Side-chain replacements in a minibinder against a tetratricopeptide repeat protein

The target is a tetratricopeptide repeat protein from Streptomyces.

Target sequence: MAPPLAHSASAGLARQIDALVAEFPAAAAEVSVADLLDDIGMLNHYLQYIAEHMQERFANPDDVGLVERTTLCETAEAAGQIAQAQHHLTTALTYMTSGFRKELMLHSHPHLADDPGLALTIATEKYGEAADRLRKASHWLDSTARTGQRPSTAPPRPRSSPAASTLPARR

Starting binder sequence: SLEDIIKLVRDYIVKEVGSEALIAAFDAGSKKVKNLNDLYFNLFKAAKKALPPADSEKREKVRKFLFSVRAKI

Predicted structure:
Amino acid sequence: MAPPLAHSASAGLARQIDALVAEFPAAAAEVSVADLLDDIGMLNHYLQYIAEHMQERFANPDDVGLVERTTLCETAEAAGQIAQAQHHLTTALTYMTSGFRKELMLHSHPHLADDPGLALTIATEKYGEAADRLRKASHWLDSTARTGQRPSTAPPRPRSSPAASTLPARR
Amino acid sequence: SLEDIIKLVRDYIVKEVGSEALIAAFDAGSKKVKNLNDLYFNLFKAAKKALPPADSEKREKVRKFLFSVRAKI
């Protein structure tokens, strides 16, 4: 049984994402396929980790109040940014493997078919785009942490059955 | 328990990978491990720090182990 992403767990995840981004290559000479594959794998892990925790919350709908619904929305925003970062890294992978698809690459990207230096430069740009997305994801996870720590100023209006039924896990 | 799982991961890297740099990096990060995600990240970061991409055999062993651990989380 995994609890929802608590405010401290969300902040911890944000710090891991920041640390991952800090190790991203900044120059073509630093790019390697091995690191790229491992970085994609790490993003896959984060997406699955977040999805599992959100899925657990919808299995227990009685626990989903207004503050928790807000943190779930912010967590979903973070997951969306991570998915966009993964898209950028997988795009980098397609350029890095362009020699395996020479005929297609000559049709679509004629300068890349025989120029591995250009592919590395493009991969570096994709790492930069991924880093921008991951910084937004980290920001959303920090927002989730702050939302989860906010004192309740007043009970939200009582949850009625119709409003609770708008959640996918409503039973 | 988390401590038991950390020991299993450490035992694997000692026996199957054997890099003193990896073991040291993993041990240094283990103090901050509070859950299975932290453990996964600790191993990932330790491997990236301690095993250059050219050390492909050891990188592969860690990668396969991470996939195996992920499947059981």
């Amino acid at each position: 049984m995994a609890p929802p992403l608590a405010h401290s767990a969300s902040a911890g995840l944000a710090r891991q994402i920041d640390a991952l981004v800090a190790e991203f290559p900044a120059a073509a000479a630093e790019v390697s396929v091995a690191d790229l594959l491992d970085d994609i794998g790490m993003l896959n892990h984060y997406l699955q980790y977040i999805a599992e925790h959100m899925q657990e919350r919808f299995a227990n709908p009685d626990d989903v109040g207004l503050v928790e619904r807000t943190t779930l929305c912010e967590t979903a925003e973070a997951a969306g940014q991570i998915a966009q970062a993964q898209h950028h890294l997988t795009t980098a992978l397609t350029y890095m493997t362009s020699g395996f698809r020479k005929e297609l690459m000559l049709h679509s990207h004629p300068h890349l078919a025989d120029d591995p230096g250009l592919a590395l430069t493009i991969a570096t740009e994709k790492y930069g785009e991924a880093a921008d997305r991951l910084r937004k994801a980290s920001h959303w996870l920090d927002s989730t942490a702050r939302t989860g720590q906010r004192p309740s100023t007043a009970p939200p209006r009582p949850r009625s059955s119709p409003a609770a039924s708008t959640l996918p896990a409503r039973r | 328990s988390l401590e038991d799982i950390i020991k299993l991961v450490r035992d694997y890297i000692v026996k199957e990978v054997g890099s003193e740099a990896l073991i040291a990096a993993f041990d240094a990060g283990s103090k901050k491990v509070k859950n299975l995600n932290d453990l996964y990240f600790n191993l990932f970061k330790a491997a990236k720090k301690a095993l250059p991409p050219a050390d492909s055999e050891k990188r592969e062993k860690v990668r396969k182990f991470l996939f195996s651990v992920r499947a059981k989380i």

None of these binders has been made or assayed; all structures and binding effects are computed predictions.

Phe44His, in helix 3 of the binder, is predicted to favor binding. Phe44 lies against target Leu20, Asp38 and Met42, and histidine keeps the last two. A smaller, more polar ring may be acceptable beside the aspartate, but no new contact explains the gain. This variant becomes the incumbent, the design on which further replacements are made and against which they are judged.

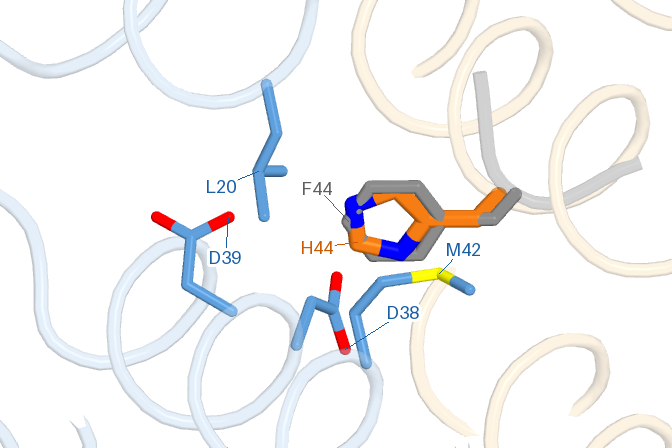
Binder Phe44His with target Leu20, Asp38, Asp39 and Met42, showing the old side chain in gray, the new in orange and target residues in blue. Only one of the repeated predictions is pictured each time, with dashes for its possible hydrogen bonds; some don't hold up in repeat predictions, and the text doesn't count them.

With Arg63Glu and Phe67Tyr, predicted affinity is severely compromised. In binder helix 4, Arg63 touches target Leu37 and forms a salt bridge with target Asp38, while Phe67 has no consistent partner. The variant cannot be placed reliably on the target. Repulsion between the new glutamate and the aspartate is plausible, although the two replacements cannot be judged separately. Neither is kept.

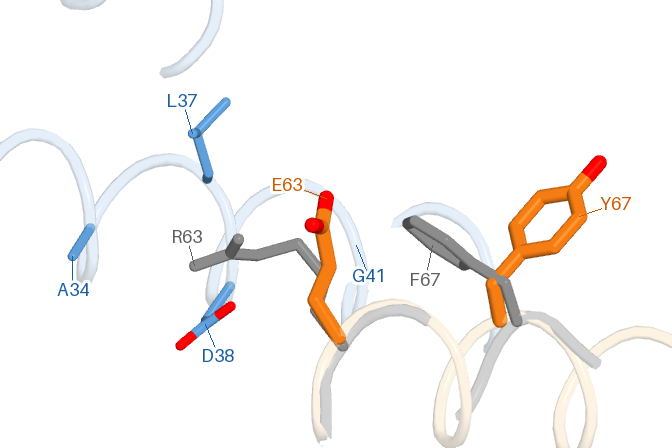
Arg63Glu and Phe67Tyr overlaid on the incumbent's pose, with target Ala34, Leu37 and Asp38.

The computed verdict on Phe41Leu with Arg70Lys is much worse binding. Binder Phe41, in helix 3, rests on target Gln16 and Met42; binder Arg70, in helix 4, lies along target His45 and hydrogen-bonds to target Gln48. No dependable bound arrangement emerges. Leucine preserves hydrophobicity and lysine charge, so shape or reach may matter at either site. The incumbent stands.

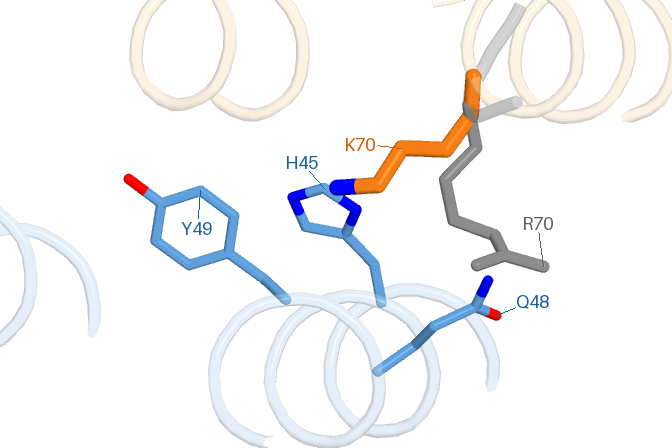
Arg70Lys overlaid on the incumbent's pose, with target His45, Gln48 and Tyr49.

The Arg70Gln variant is expected to bind about as well as the incumbent. Glutamine still lies against target His45 and Gln48, with its hydrogen bond moving from Gln48 to His45. A fairly long polar side chain thus appears sufficient here, even without a charge. Arginine is retained.

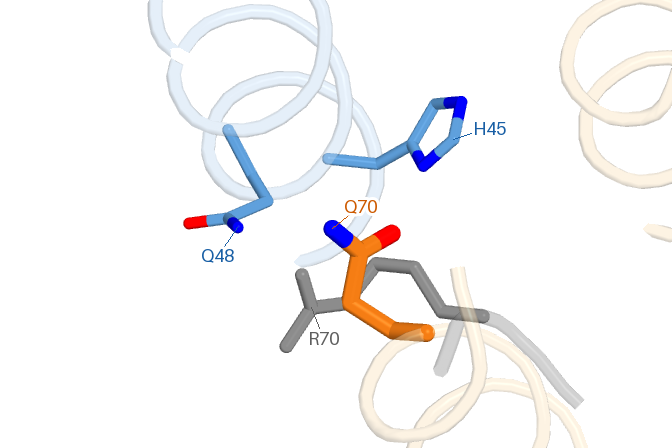
Arg70Gln beside target His45 and Gln48.

Together, His44Asn and Arg59His are predicted to disfavor binding strongly. The first removes the ring that meets target Asp38 and Met42. The second, in helix 4, removes the arginine that forms salt bridges with target Asp35 and Asp38. Histidine, shorter and mostly neutral, is probably a poor substitute, but the variant's placement is uncertain and either change could be responsible. Both are discarded.

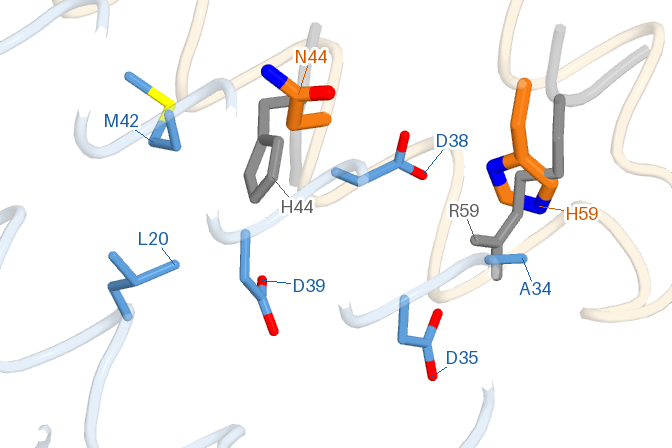
His44Asn and Arg59His overlaid on the incumbent's pose, with target Asp35, Asp38 and Met42.

With Lys45Met, predicted affinity is greatly improved. Binder Lys45, in helix 3, makes no lasting contact, whereas methionine settles against target Leu20 and Glu23. Its flexible nonpolar chain probably extends the buried surface by covering the leucine and the hydrocarbon part of the glutamate. The new incumbent carries His44 and Met45.

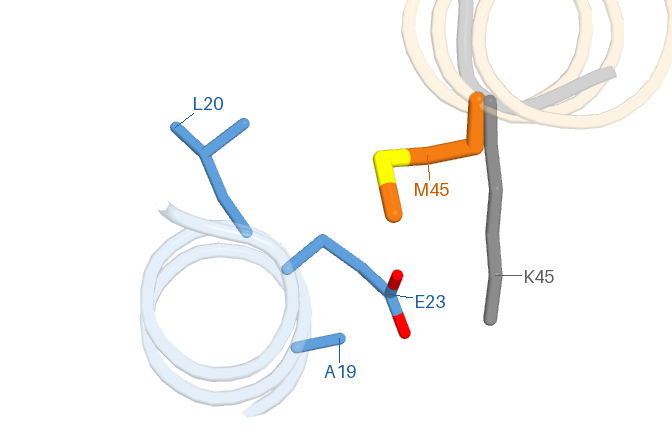
Lys45Met with target Ala19, Leu20 and Glu23.

In a word, the prediction for His44Phe with Ala54Ser is better. The restored phenylalanine regains target Leu20 while keeping target Asp38 and Met42, and binder Phe41 now also reaches target Ala19. Binder position 54, in a loop, has no persistent contact before or after. Histidine was preferred earlier, so the neighboring Met45 may have changed what suits position 44, or the serine may help indirectly. Both replacements are carried forward.

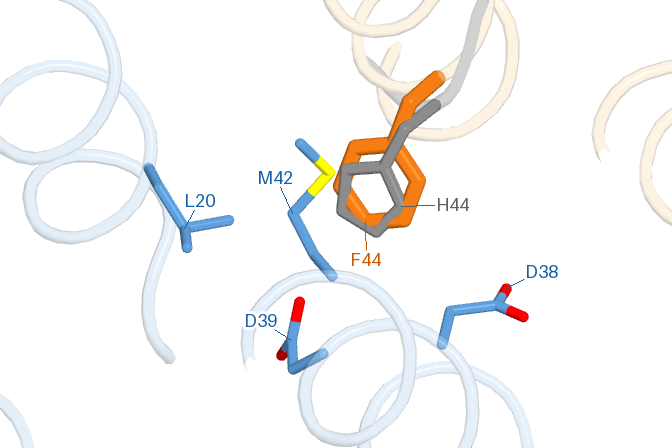
His44Phe with target Leu20, Asp38, Asp39 and Met42.

The Asp38Asn variant is modelled as binding about equally well. The binder's own Asp38, in helix 3, hydrogen-bonds to target Gln16, which asparagine only grazes. That bond appears to contribute little, as is common when water can take a partner's place. The incumbent keeps its aspartate.

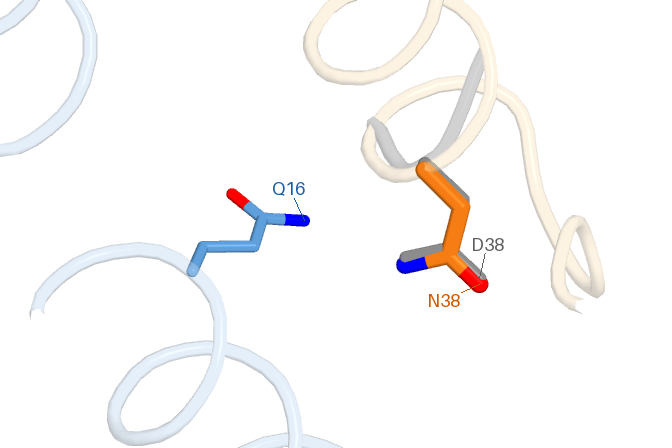
Binder Asp38Asn beside target Gln16.

Tyr40Phe and Phe41Asn, neighbors in binder helix 3, are predicted to work heavily against binding. Phe40 preserves the tyrosine's contacts with target Met42 and His45. Asn41 still meets target Gln16 and Met42 and adds a hydrogen bond to target Tyr46, but loses target Ala19. The new bond may not repay the loss of a large nonpolar ring, though the missing tyrosine hydroxyl could also contribute. The pair is set aside.

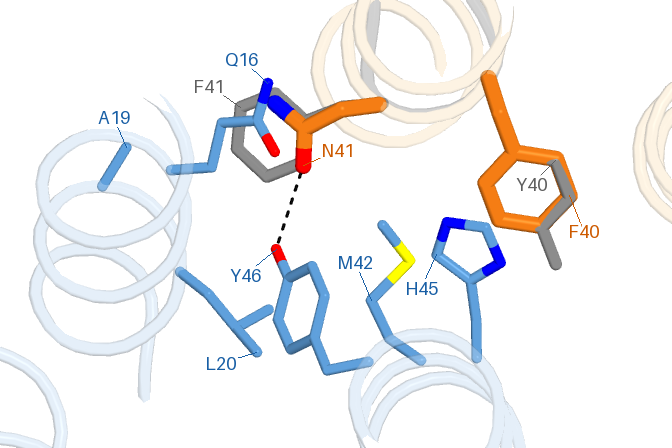
Tyr40Phe and Phe41Asn with target Gln16, Ala19, Met42, His45 and Tyr46.

With Met45Gly, computed affinity falls sharply. Glycine has no side chain to cover target Leu20 and Glu23, and the variant finds no well-defined position on the target. Its flexible backbone may also destabilize helix 3. Methionine stays.

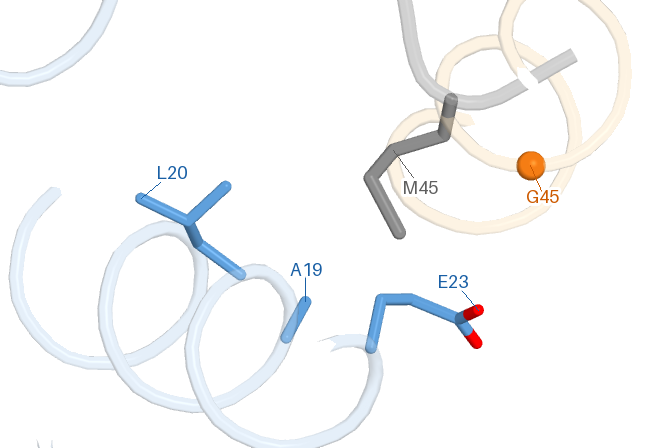
Met45Gly with target Ala19, Leu20 and Glu23.

For Tyr40Thr with Phe41Ala, the prediction is, in short, much worse. The incumbent's adjacent rings together cover target Gln16, Ala19, Met42 and His45. Threonine and alanine are probably too small to fill that space, although the modelled complex is too uncertain to show their contacts. The incumbent is unchanged.

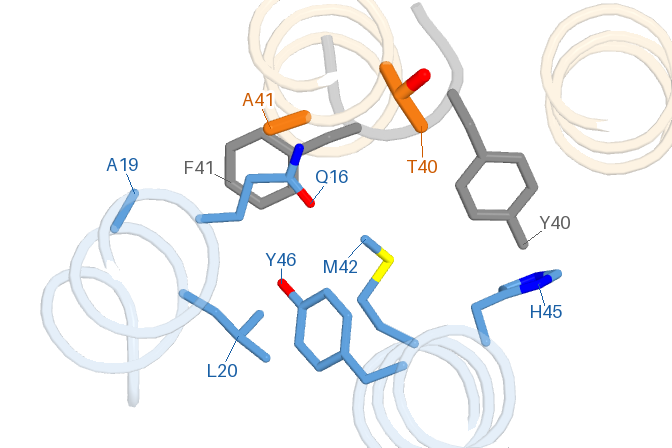
Tyr40Thr and Phe41Ala with target Gln16, Ala19, Met42 and His45.

The Tyr40Glu variant is expected to bind far more weakly. Where tyrosine lies against target Met42 and His45, glutamate only brushes the histidine. Farther away, binder Arg70 loses its packing against target Gln48, and binder Ile73 leaves target Tyr49. This single replacement shows that position 40 matters in its own right, probably because a broad ring suits this surface better than a carboxylate that prefers water. Tyr40 remains.

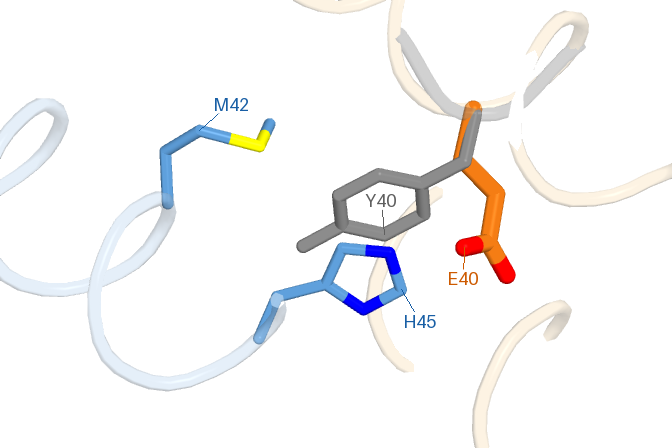
Tyr40Glu beside target Met42 and His45.

Phe44Tyr with Arg63Met strongly disfavors binding in the prediction. Tyr44 gains hydrogen bonds to target Asp39 and to the backbone of target Asp38 and Asp39, but leaves target Leu20. Met63 touches target Asp38 without the former salt bridge. Binder Met45 also loses target Leu20, and binder Lys48 and Lys49 lose target Glu23. Whichever replacement is responsible, the added bonds seem not to offset these losses, and neither is adopted.

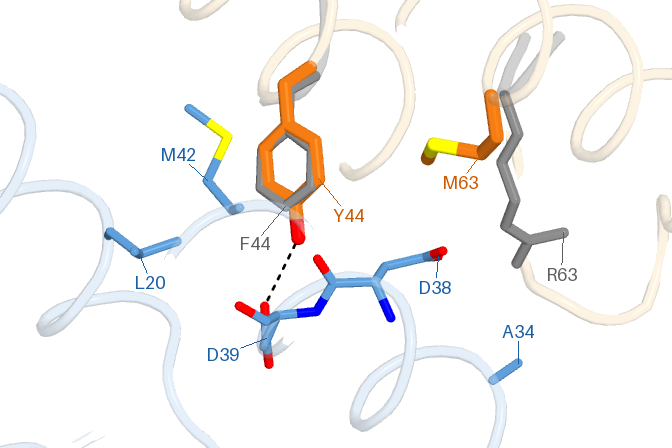
Phe44Tyr and Arg63Met with target Leu20, Asp38, Asp39 and Met42.

With Met45Arg, predicted affinity is greatly reduced. Arginine forms a salt bridge with target Glu23 but gives up target Leu20. Binder Lys48 and Lys49 no longer touch that glutamate, and binder Ile73 parts from target Tyr49. Since lysine and glycine also fare poorly here, nonpolar coverage appears more valuable than charge pairing. The incumbent retains Met45.

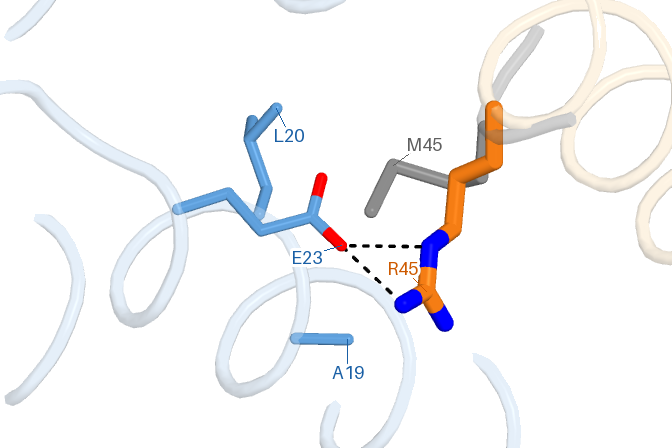
Met45Arg with target Ala19, Leu20 and Glu23.

Summed up, Phe41Ile with Arg63His is computed to be far worse. The incumbent's Phe41 covers target Gln16, Ala19 and Met42, and its Arg63 pairs with target Asp38. Branched isoleucine may fit poorly in place of a flat ring, and histidine lacks arginine's reach and dependable charge. With no trustworthy bound structure, both explanations remain open. The variant is dropped.

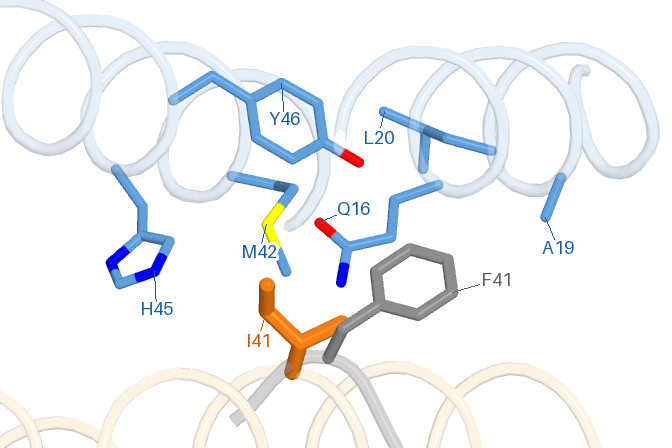
Phe41Ile with target Gln16, Ala19, Leu20 and Met42.

The Asp38Pro variant is predicted to bind much less well. Proline at this binder position loses the hydrogen bond to target Gln16 and scarcely reaches that residue. Asparagine loses the same bond without penalty, so the likelier cause is the backbone: proline lacks an amide hydrogen and may distort helix 3. Aspartate is kept.

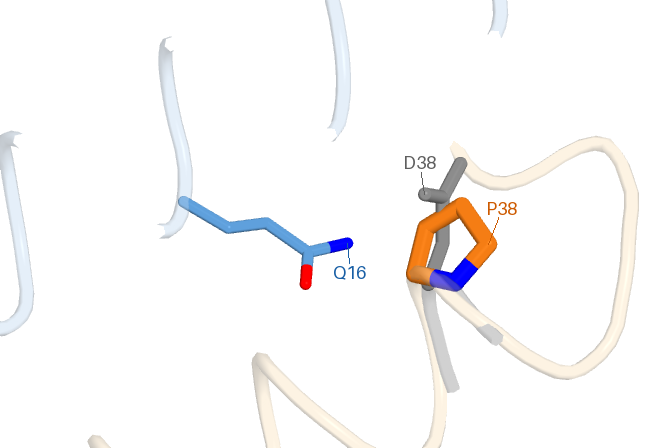
Binder Asp38Pro beside target Gln16.

Arg70Thr is predicted to disfavor binding. In the current incumbent, Arg70 hydrogen-bonds to target His45 and Gln48 and forms a salt bridge with target Glu52. Threonine makes only glancing contact with the first two, and binder Ile73 loses target Tyr49. Given the earlier tolerance of glutamine, lost reach is a more likely explanation than lost charge. The incumbent holds.

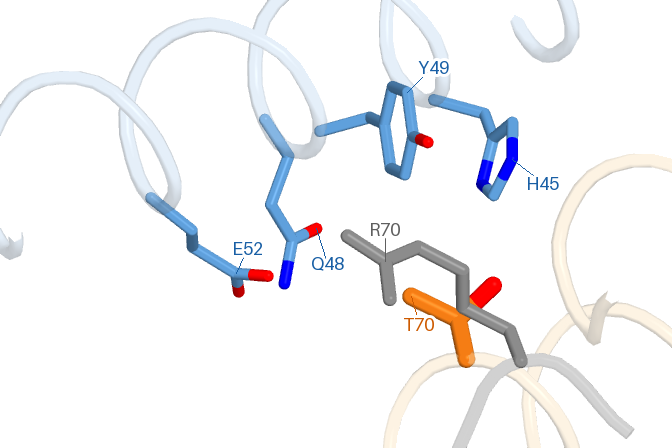
Arg70Thr with target His45, Gln48, Tyr49 and Glu52.

With Leu8Glu and Phe65Leu, predicted affinity is improved. Neither binder position, in helices 1 and 4 respectively, touches the target consistently before or after, so the contacts do not explain the result. An effect on the binder's own packing or charge is possible, but cannot be assigned to either replacement. Both enter the incumbent.

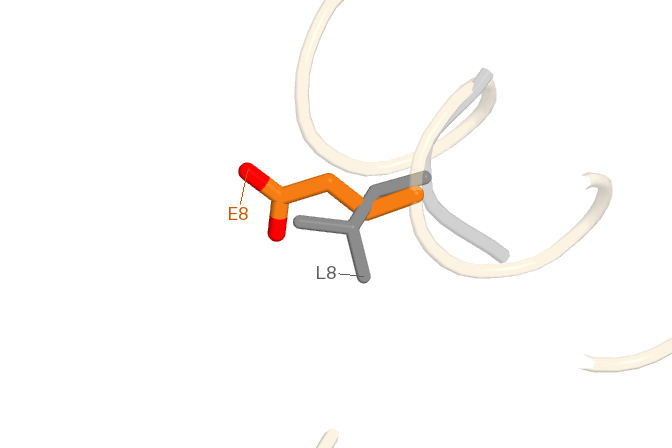
Leu8Glu in the binder, with no target residue near enough to draw.

This incumbent is the best design of the series and is predicted to bind far better than the start. It differs by Leu8Glu, Lys45Met, Ala54Ser and Phe65Leu, position 44 having returned to phenylalanine.

Final binder sequence: SLEDIIKEVRDYIVKEVGSEALIAAFDAGSKKVKNLNDLYFNLFMAAKKALPPSDSEKREKVRKLLFSVRAKI

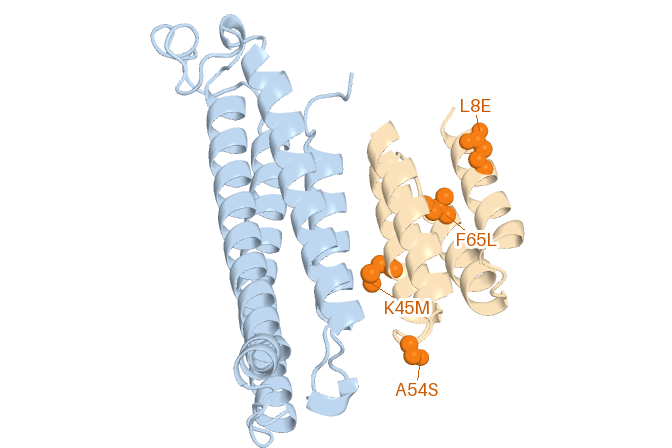
The whole final complex, with the target in pale blue, the binder in pale orange and side chains that differ from the start as orange spheres.

Against this target, the predictions favor a binder whose helix 3 presents large, mostly nonpolar side chains. These are an aromatic ring at position 40 against target Met42 and His45, phenylalanine at 41 against target Gln16 and Ala19, and methionine at 45 across target Leu20 and Glu23. The evidence is most direct for positions 40 and 45, since 41 is only replaced alongside another residue. Position 44, over target Asp38 and Met42, accommodates phenylalanine or histidine, with the preference possibly depending on its neighbors.

Around this center, the favored designs have long polar side chains on helix 4. Binder Arg59 pairs with target Asp35 and Asp38, and binder Arg63 with the latter; every variant that removes either arginine fares much worse, though always with a second replacement present. Binder position 70 appears to need the reach of arginine or glutamine to meet target His45 and Gln48. Binder Asn37, bonded to target Gln16 and His45, and binder Lys48, paired with target Asp39, also belong to the modelled interface but are never varied.

The predictions argue against glutamate at binder position 40, a positive charge or glycine at 45, proline at 38, threonine at 70, and shrinking the central rings. They also discourage giving up nonpolar packing for an extra hydrogen bond or salt bridge.